# Mutating a minibinder against RsfS

The target is the ribosomal silencing factor RsfS from a Clostridiaceae bacterium.

Target sequence: MDNENKNLSAFVNILEEKKAKDIRIIDISELTTIAHYFVIASGTSVTHIKSLADHLVDKLSENDIKPLRVEGYNSARWILLDYGDIVVHIFHEEDRDYYSLERLWQDGKFVESAKTSGNIDA

Starting minibinder: MFEELRRELLEAIKRPPPYGLMFRIILFYVLLAFLRGRRADRETVRRVDRRIDARIREPTRAYYGEEISPEDWEDVIDDIIEYVRELLQ

Backbone model:
């Protein structure tokens, strides 16, 4: 888990650089093969949400980390960035409340780490 | 109970257009909430997850770059609902 925690910290730090709101990490690996973790964050506008996605992709590509797919970018109400073991969700606040992924995944473990620079709420 | 579940699944996939991984996540998400309400164990949840994955990956190339028709989604949803019905009996 140390390597995954270091990777998670990078995702969180990059999202915080562009002021993503309410960043949450959920360990979903015990329930599904979709991913090991969801990283969930909010943006305040279409422009902000696109900039969060763009920044994440740009910064991770500096270390040769590229997403397998990006979904929902054009509408930017929910952008999904699939990094394999980590899937990032960037929502407009209204759509985040509608889907409430973190509430229904309560059996997933919220990840907290002293090495994580972001505020990961439980 | 299962007619309500079907309605919820169909409503959940109308917004946004269903593509690849979002669709799988939406289906699993609605089903997880349903299974929790029925106090299903974790193994039942994993079996449903695997059924969704198999139904999305194998039967249709559309998930790999094409939009999926509403009828194809209804067939997937109906298959998954029948599978869940069998698991909970």
């Amino acid at each position: 888990m140390d390597n995954e925690n270091k990777n998670l910290s990078a995702f969180v730090n990059i999202l915080e650089e562009k002021k993503a709101k309410d960043i949450r990490i959920i360990d979903i690996s015990e329930l599904t093969t979709i991913a090991h973790y969801f990283v969930i964050a909010s943006g305040t506008s279409v422009t902000h949400i696109k900039s969060l996605a763009d920044h994440l992709v740009d910064k991770l590509s500096e270390n040769d980390i590229k997403p397998l797919r990006v979904e929902g970018y054009n509408s930017a109400r929910w952008i999904l960035l699939d990094y394999g073991d980590i899937v990032v969700h960037i929502f407009h606040e209204e759509d985040r409340d509608y889907y409430s992924l973190e509430r229904l995944w309560q059996d997933g473990k919220f990840v907290e780490s002293a090495k994580t620079s972001g505020n990961i709420d439980a | 109970m299962f007619e309500e579940l079907r309605r919820e699944l169909l409503e959940a996939i109308k917004r946004p257009p269903p593509y690849g991984l979002m669709f799988r996540i939406i289906l699993f998400y609605v089903l997880l909430a349903f299974l929790r309400g029925r106090r299903a164990d974790r193994e039942t949840v994993r079996r449903v997850d695997r059924r969704i994955d198999a139904r999305i990956r194998e039967p249709t190339r559309a998930y790999y770059g094409e939009e999926i028709s509403p009828e194809d989604w209804e067939d997937v949803i109906d298959d998954i609902i029948e599978y869940v019905r069998e698991l909970l009996q």

All structures and binding effects here are computed predictions, and however plausible, none has been measured.

## 1. What do Arg15Lys and Leu32Val do?

The binder's Arg15, in a loop, forms a salt bridge with target Asp95 and a backbone hydrogen bond to Tyr99. Leu32, in binder helix 2, grazes target Leu31, Leu104 and Trp105.

The candidate scores level with the starting design, which stays in place. Lys15 only brushes target Asp95 and Tyr98, and Val32 makes no lasting contact, so the salt bridge seems dispensable.

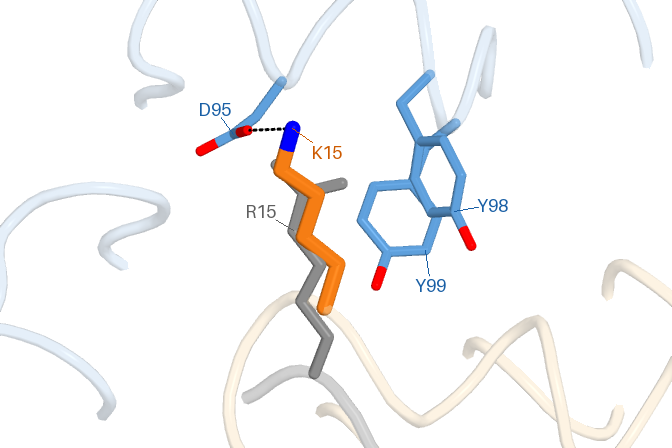
Arg15Lys near target Asp95, Tyr98 and Tyr99, with the old side chain gray, the new one orange and target residues blue. Here and below, any dashes link polar atoms that lie close in one sampled model; the text counts only contacts that most of the models share.

## 2. How do Met22Gln and Asp49Ala fare?

Met22, in binder helix 2, lies against target Glu71, Trp78 and Leu80, with a backbone hydrogen bond to Glu71. Asp49, in helix 3, hydrogen-bonds to target Thr32 and Thr33, including the Thr33 backbone.

The pair is predicted to destabilize the complex and is dropped. Gln22 adds a hydrogen bond to the target's Trp78 backbone, while Ala49 touches Thr32 but cannot replace the aspartate's bonds. That loss is the likelier cause.

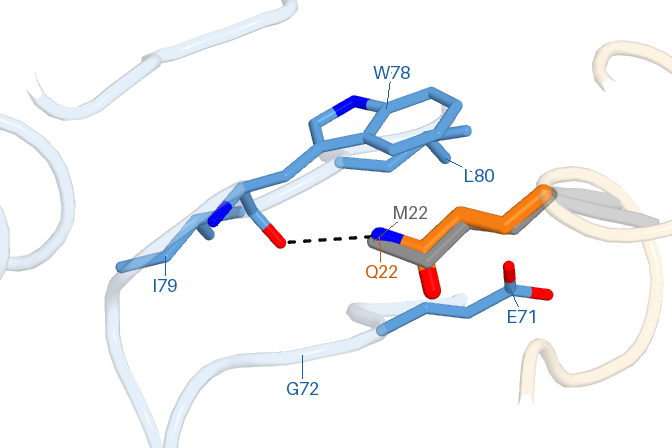
Met22Gln with target Glu71, Trp78 and Leu80.

## 3. What about Tyr19Leu with Asp49Asn?

Binder loop residue Tyr19 rests on target Glu71, and Asp49 holds the target's two threonines.

This candidate scores far below the starting design. Leu19 still meets Glu71, but Asn49 bonds to the target's Leu31 backbone instead of the threonines. Target Thr33 also loses its bond to binder Arg24 and gains one to Asp53. Asparagine has aspartate's shape without its charge and swaps an acceptor for a donor, which may suit this loop poorly.

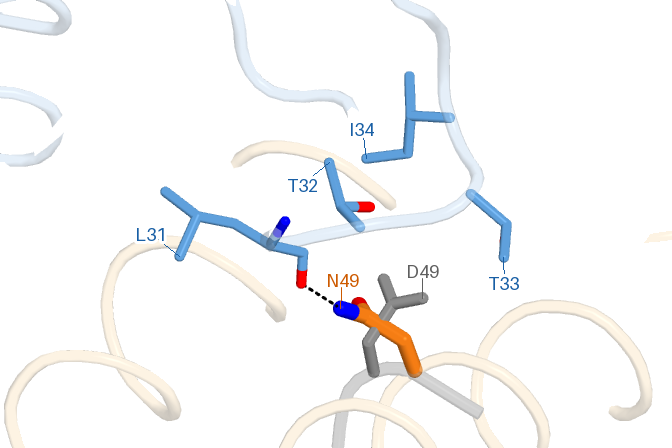
Asp49Asn with target Leu31, Thr32, Thr33 and Ile34.

## 4. What happens with Tyr19Asp and Leu21Phe?

Near Tyr19, binder Leu21 in helix 2 sits on target Leu80, Asp82 and Val87 and makes a backbone hydrogen bond to Glu71.

Predicted stability hardly moves, and neither mutation is kept. Phe21 retains those contacts and also reaches target Ile34 and Arg69, while Asp19 puts a negative charge beside Glu71. Extra packing may offset the repulsion, or both may matter little.

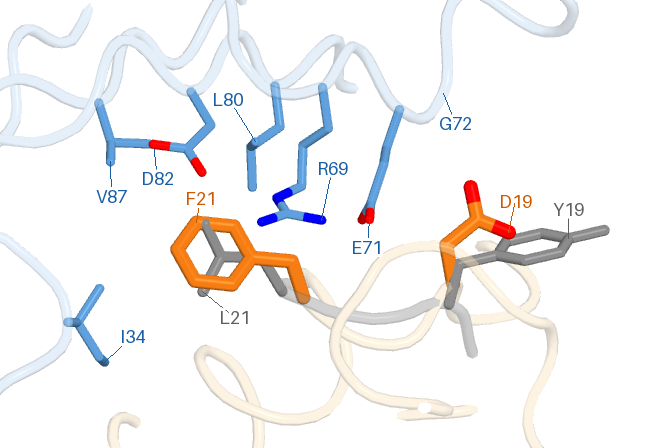
Leu21Phe and Tyr19Asp with target Ile34, Arg69, Glu71, Leu80, Asp82 and Val87.

## 5. Where do Arg24Lys and Ile26Tyr lead?

Both positions are in binder helix 2. Arg24 hydrogen-bonds to target Thr33 and leans on Ile34, while Ile26 touches target Trp78 and Tyr99.

The result scores below the starting design. Lys24 loses the hydrogen bond, Tyr26 loses Trp78, and binder Tyr29 no longer stacks against target Tyr99. A bulky ring may fit poorly between the target's aromatics, though the lysine could share the blame.

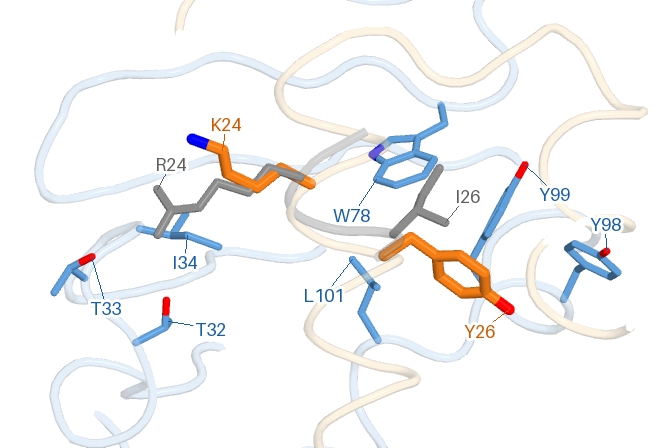
Arg24Lys and Ile26Tyr with target Thr33, Ile34, Trp78 and Tyr99.

## 6. What comes of Gly20Trp and Ile25Pro?

Gly20, in the binder loop before helix 2, skims target Glu71. Ile25, within the helix, nestles against target Ile34 and Phe38.

The candidate falls far below the starting design, and its position on the target is too uncertain to read contacts from. Proline tends to break helices, and tryptophan needs much more room than glycine, so either could be responsible.

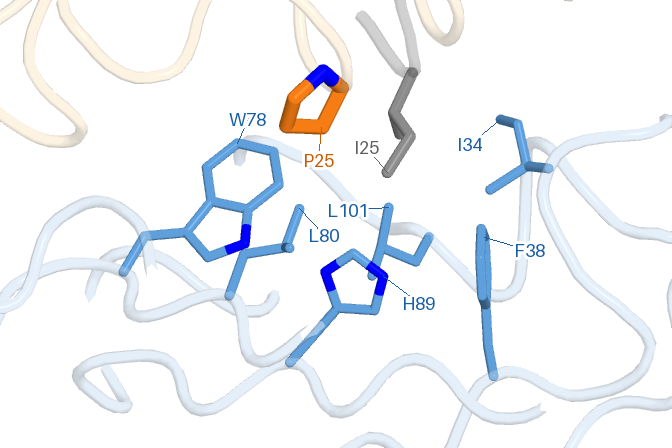
Ile25Pro with target Ile34, Phe38, Trp78 and Leu80.

## 7. What do Leu21Arg and Asp49His change?

These mutations replace the binder leucine on target Leu80 and Val87 and the aspartate bonded to target Thr32 and Thr33.

Together they are predicted to destabilize the complex severely, again leaving no reliable binding geometry. A charge on a largely hydrophobic patch and the removal of the carboxylate are both plausible causes. The starting design remains the best design so far.

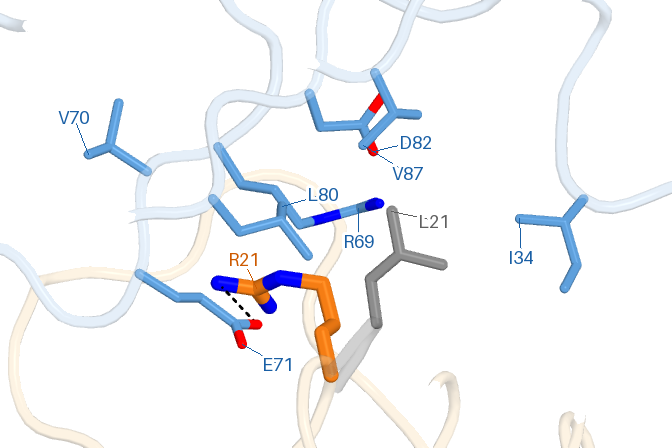
Leu21Arg with target Arg69, Glu71, Leu80, Asp82 and Val87.

## 8. How does Arg15His combine with Met22Gln?

Binder Arg15 pairs with target Asp95, and Met22 lies across target Glu71, Trp78 and Leu80.

This combination is predicted to stabilize the complex and becomes the best design so far. His15 only grazes target Tyr99. Gln22 preserves methionine's contacts and adds the bond to the Trp78 backbone, a plausible gain from a polar side chain of similar length, although the mutations are not tested apart. The result also points to Asp49Ala as the problem in candidate 2.

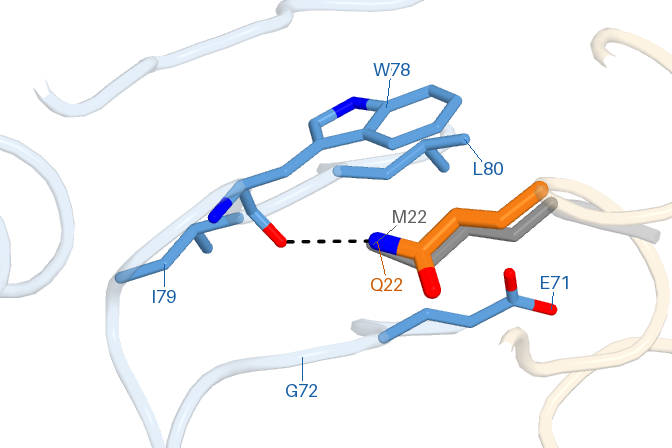
Met22Gln among target Glu71, Gly72, Trp78, Ile79 and Leu80.

## 9. What follows from Tyr29Gln and Arg42Leu?

In the best design so far, Tyr29 in helix 2 rests against target Tyr99 and Leu104. Arg42, in binder helix 3, has only a faint contact with target Glu30.

The candidate scores above that design, and both mutations carry forward. Gln29 hydrogen-bonds to the target's Tyr99 backbone and to Trp105, while lying against Leu104 and Trp105. Leu42 brushes target Glu30, Leu31 and Phe110. Glutamine's amide, which can both donate and accept hydrogen bonds, may explain the gain, which comes even though binder Arg24 loses its bond to target Thr33.

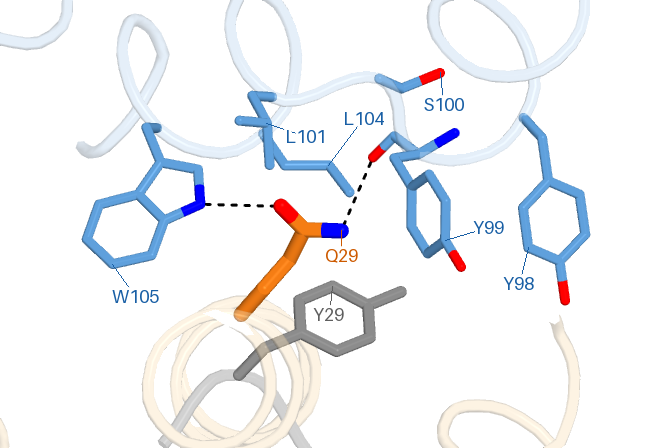
Tyr29Gln with target Tyr99, Leu101, Leu104 and Trp105.

## 10. Do Leu21Met and Pro59Lys make a difference?

Binder Leu21 still covers target Leu80, Asp82 and Val87. Pro59, in a binder loop, has no regular partner on the target.

They leave predicted stability essentially unchanged and are not adopted. Met21 reproduces leucine's contacts, and Lys59 gains none. As with phenylalanine earlier, this patch seems to accept another sizeable hydrophobic residue.

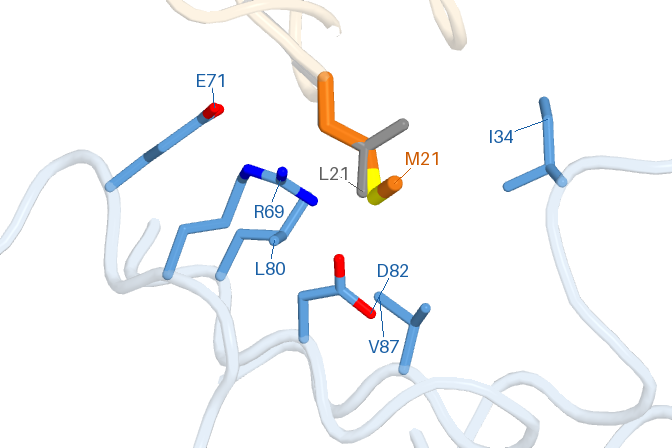
Leu21Met with target Glu71, Leu80, Asp82 and Val87.

## 11. What is the effect of Ile25Val and Val45Ala?

Binder Ile25 now touches target Phe38 and Trp105, and Val45, in helix 3, meets target Phe110.

This candidate ties with the best design so far, which stands. Both smaller residues keep their partners, Val25 also touches target Trp78, and binder Arg24 regains its bond to Thr33. These hydrophobic contacts apparently tolerate a little trimming.

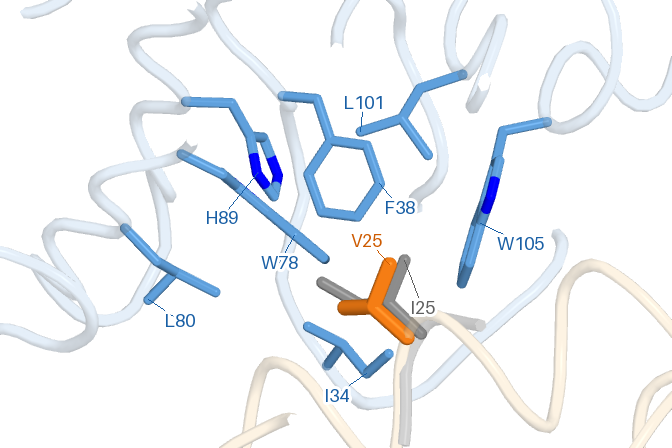
Ile25Val with target Phe38, Trp78 and Trp105.

## 12. How do Gln29Asn and Leu42Arg compare?

Binder Gln29 bonds to target Tyr99 and Trp105 and touches Leu104, while Leu42 sits loosely near target Glu30, Leu31 and Phe110.

The pair scores about the same as the best design so far and is set aside. Asn29 keeps the hydrogen bonds but trades Leu104 for Leu101. The restored Arg42 forms salt bridges with target Glu30, Asp107 and Glu112. These may be worth little on an exposed surface, or may mask a cost of the shorter amide.

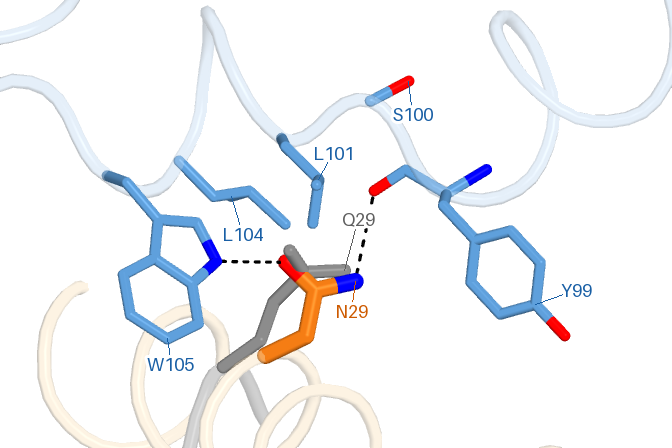
Gln29Asn with target Tyr99, Leu101, Leu104 and Trp105.

## 13. What do Pro16Phe and Arg39Gly bring?

Both are binder loop positions. Pro16 lightly touches target Tyr99, and Arg39 has no consistent contact.

No clear change in stability is predicted, so neither is kept. Phe16 settles against target Trp78 and Tyr99, Gly39 stays clear, and binder Arg36 gains a salt bridge with target Asp107. The contacts do not explain why these additions bring no benefit.

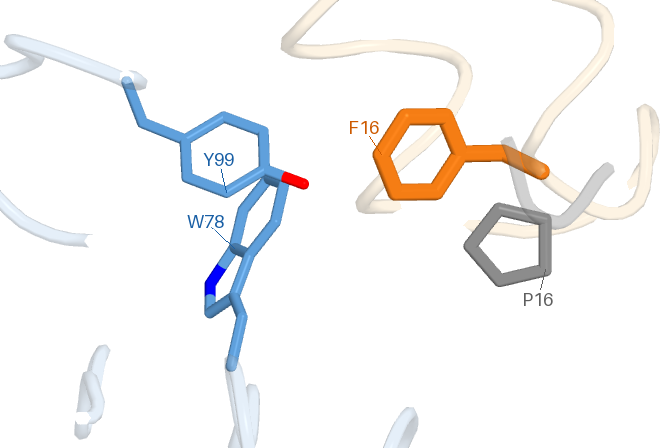
Pro16Phe near target Trp78 and Tyr99, with the old binder laid onto the new pose.

## 14. What about His15Tyr with Arg46Lys?

Binder His15 now makes no lasting target contact. Arg46, in helix 3, hydrogen-bonds to the backbone of target Glu30.

The candidate scores on a par with the best design so far and does not replace it. Tyr15 finds no partner either, and Lys46 merely skims target Glu30 and Leu31, suggesting that the arginine's bond contributes little.

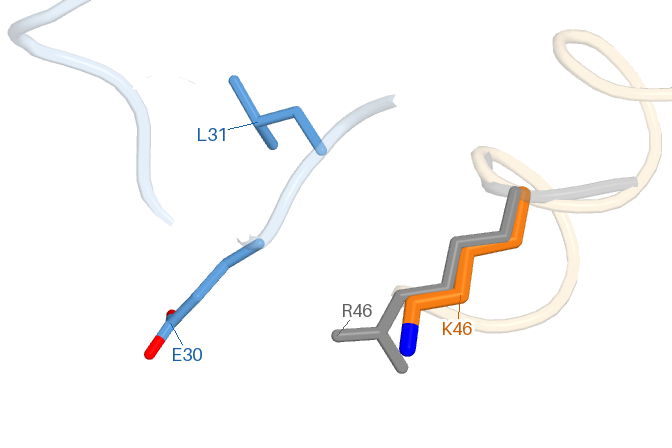
Arg46Lys with target Glu30 and Leu31.

## 15. How do Pro16Leu and Ala33Leu fare?

Binder Pro16 grazes target Tyr99, while Ala33, in helix 2, has no dependable contact at this stage.

The two leucines are predicted to stabilize the complex, making this the best design so far. Yet Leu16 only brushes Tyr99, and Leu33 only brushes target Leu104. Such light contacts do not explain the gain, and neither mutation can be credited alone.

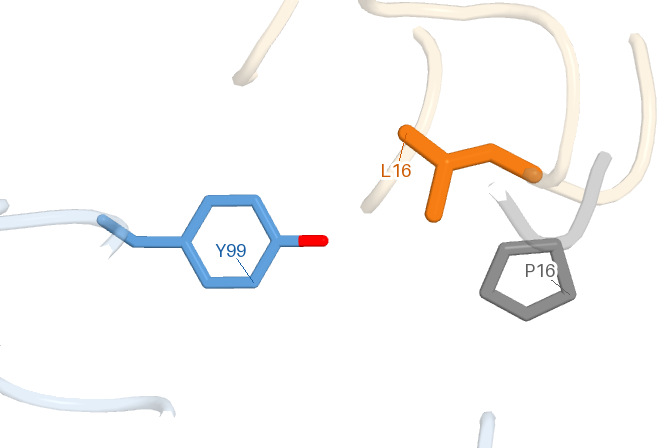
Pro16Leu near target Tyr99, with the old binder laid onto the new pose.

## 16. What happens with Gln29Asn and Asp41Thr?

Binder Gln29 combines hydrogen bonds to target Tyr99 and Trp105 with packing against Leu104 and Trp105. Asp41, in a binder loop, makes no regular contact.

This candidate scores below the best design so far and is discarded. Asn29 retains the bonds but loses the packing, while Thr41 just reaches target Phe110. The shorter amide may fill the site less well, a cost that Arg42 could have hidden in candidate 12, but Thr41 may also be at fault.

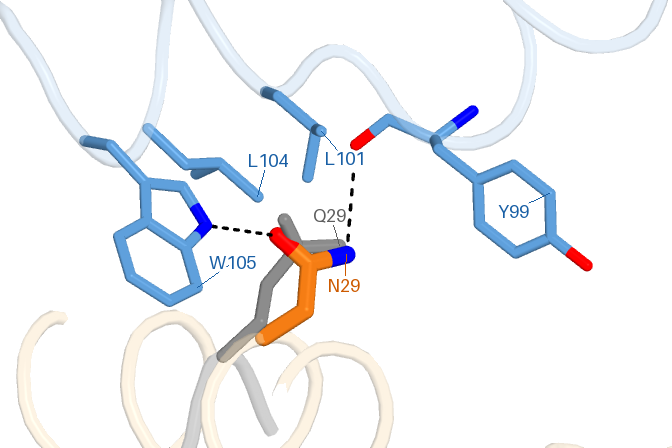
Gln29Asn beside target Tyr99, Leu101, Leu104 and Trp105.

## 17. Where do Leu21Ile and Asp49Leu lead?

Binder Leu21 lies on target Arg69, Leu80, Asp82 and Val87, and Asp49 remains bonded to target Thr32 and Thr33.

The pair is predicted to destabilize the complex greatly and is not kept. Ile21 loses Val87. Leu49 touches target Leu31 and makes no hydrogen bonds, though binder Asp53 picks up Thr33. Every candidate that replaces Asp49 scores lower, which implicates the missing carboxylate, although a second mutation accompanies each one.

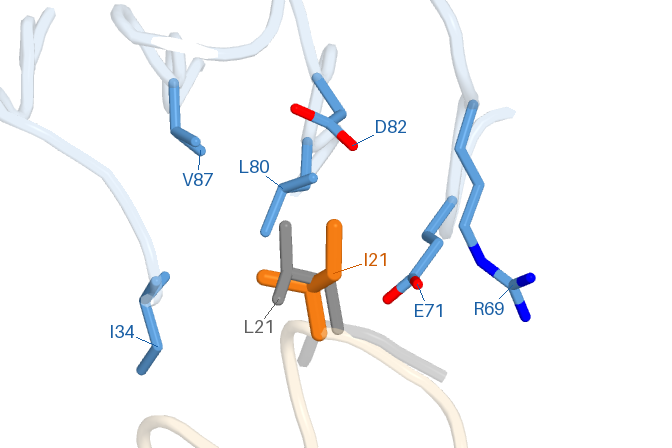
Leu21Ile with target Arg69, Glu71, Leu80, Asp82 and Val87.

## The final design and what RsfS wants

The best design overall is candidate 15, which scores far above the start and has a confidently predicted interface. It carries Arg15His, Pro16Leu, Met22Gln, Tyr29Gln, Ala33Leu and Arg42Leu.

Final sequence: MFEELRRELLEAIKHLPPYGLQFRIILFQVLLLFLRGRRADLETVRRVDRRIDARIREPTRAYYGEEISPEDWEDVIDDIIEYVRELLQ

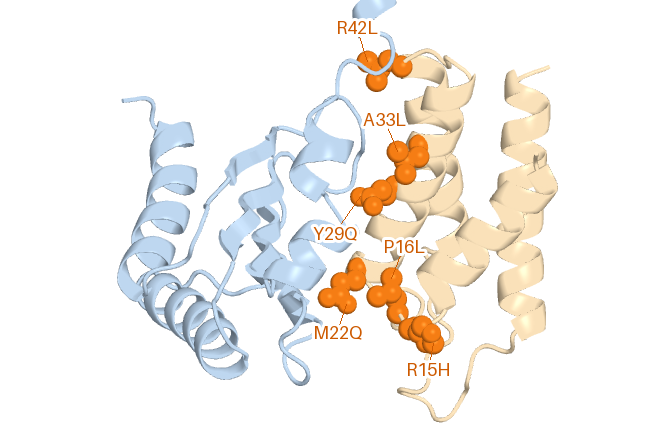
The final complex, with the target pale blue, the binder pale orange and side chains that differ from the start as orange spheres.

The predictions favor an intact helix 2 with a hydrophobic face. That means leucine, methionine or phenylalanine at binder position 21 for target Leu80 and Val87, isoleucine or valine at 25 for Phe38 and Trp105, and Ile26 for Trp78 and Tyr99. Binder Phe28 adds contact with target Leu31, Thr32 and Trp105, while Leu35, Arg36 and Val45 meet target Phe110.

Among polar residues, they favor binder Gln22 for the target's Trp78 backbone, Gln29 for its Tyr99 backbone and Trp105, and above all Asp49 for Thr32 and Thr33. Peripheral salt bridges appear optional.

The changes to avoid, each seen only within a pair, are replacing Asp49, putting proline at 25 or tryptophan at 20, using arginine or isoleucine at 21, and combining Lys24 with Tyr26.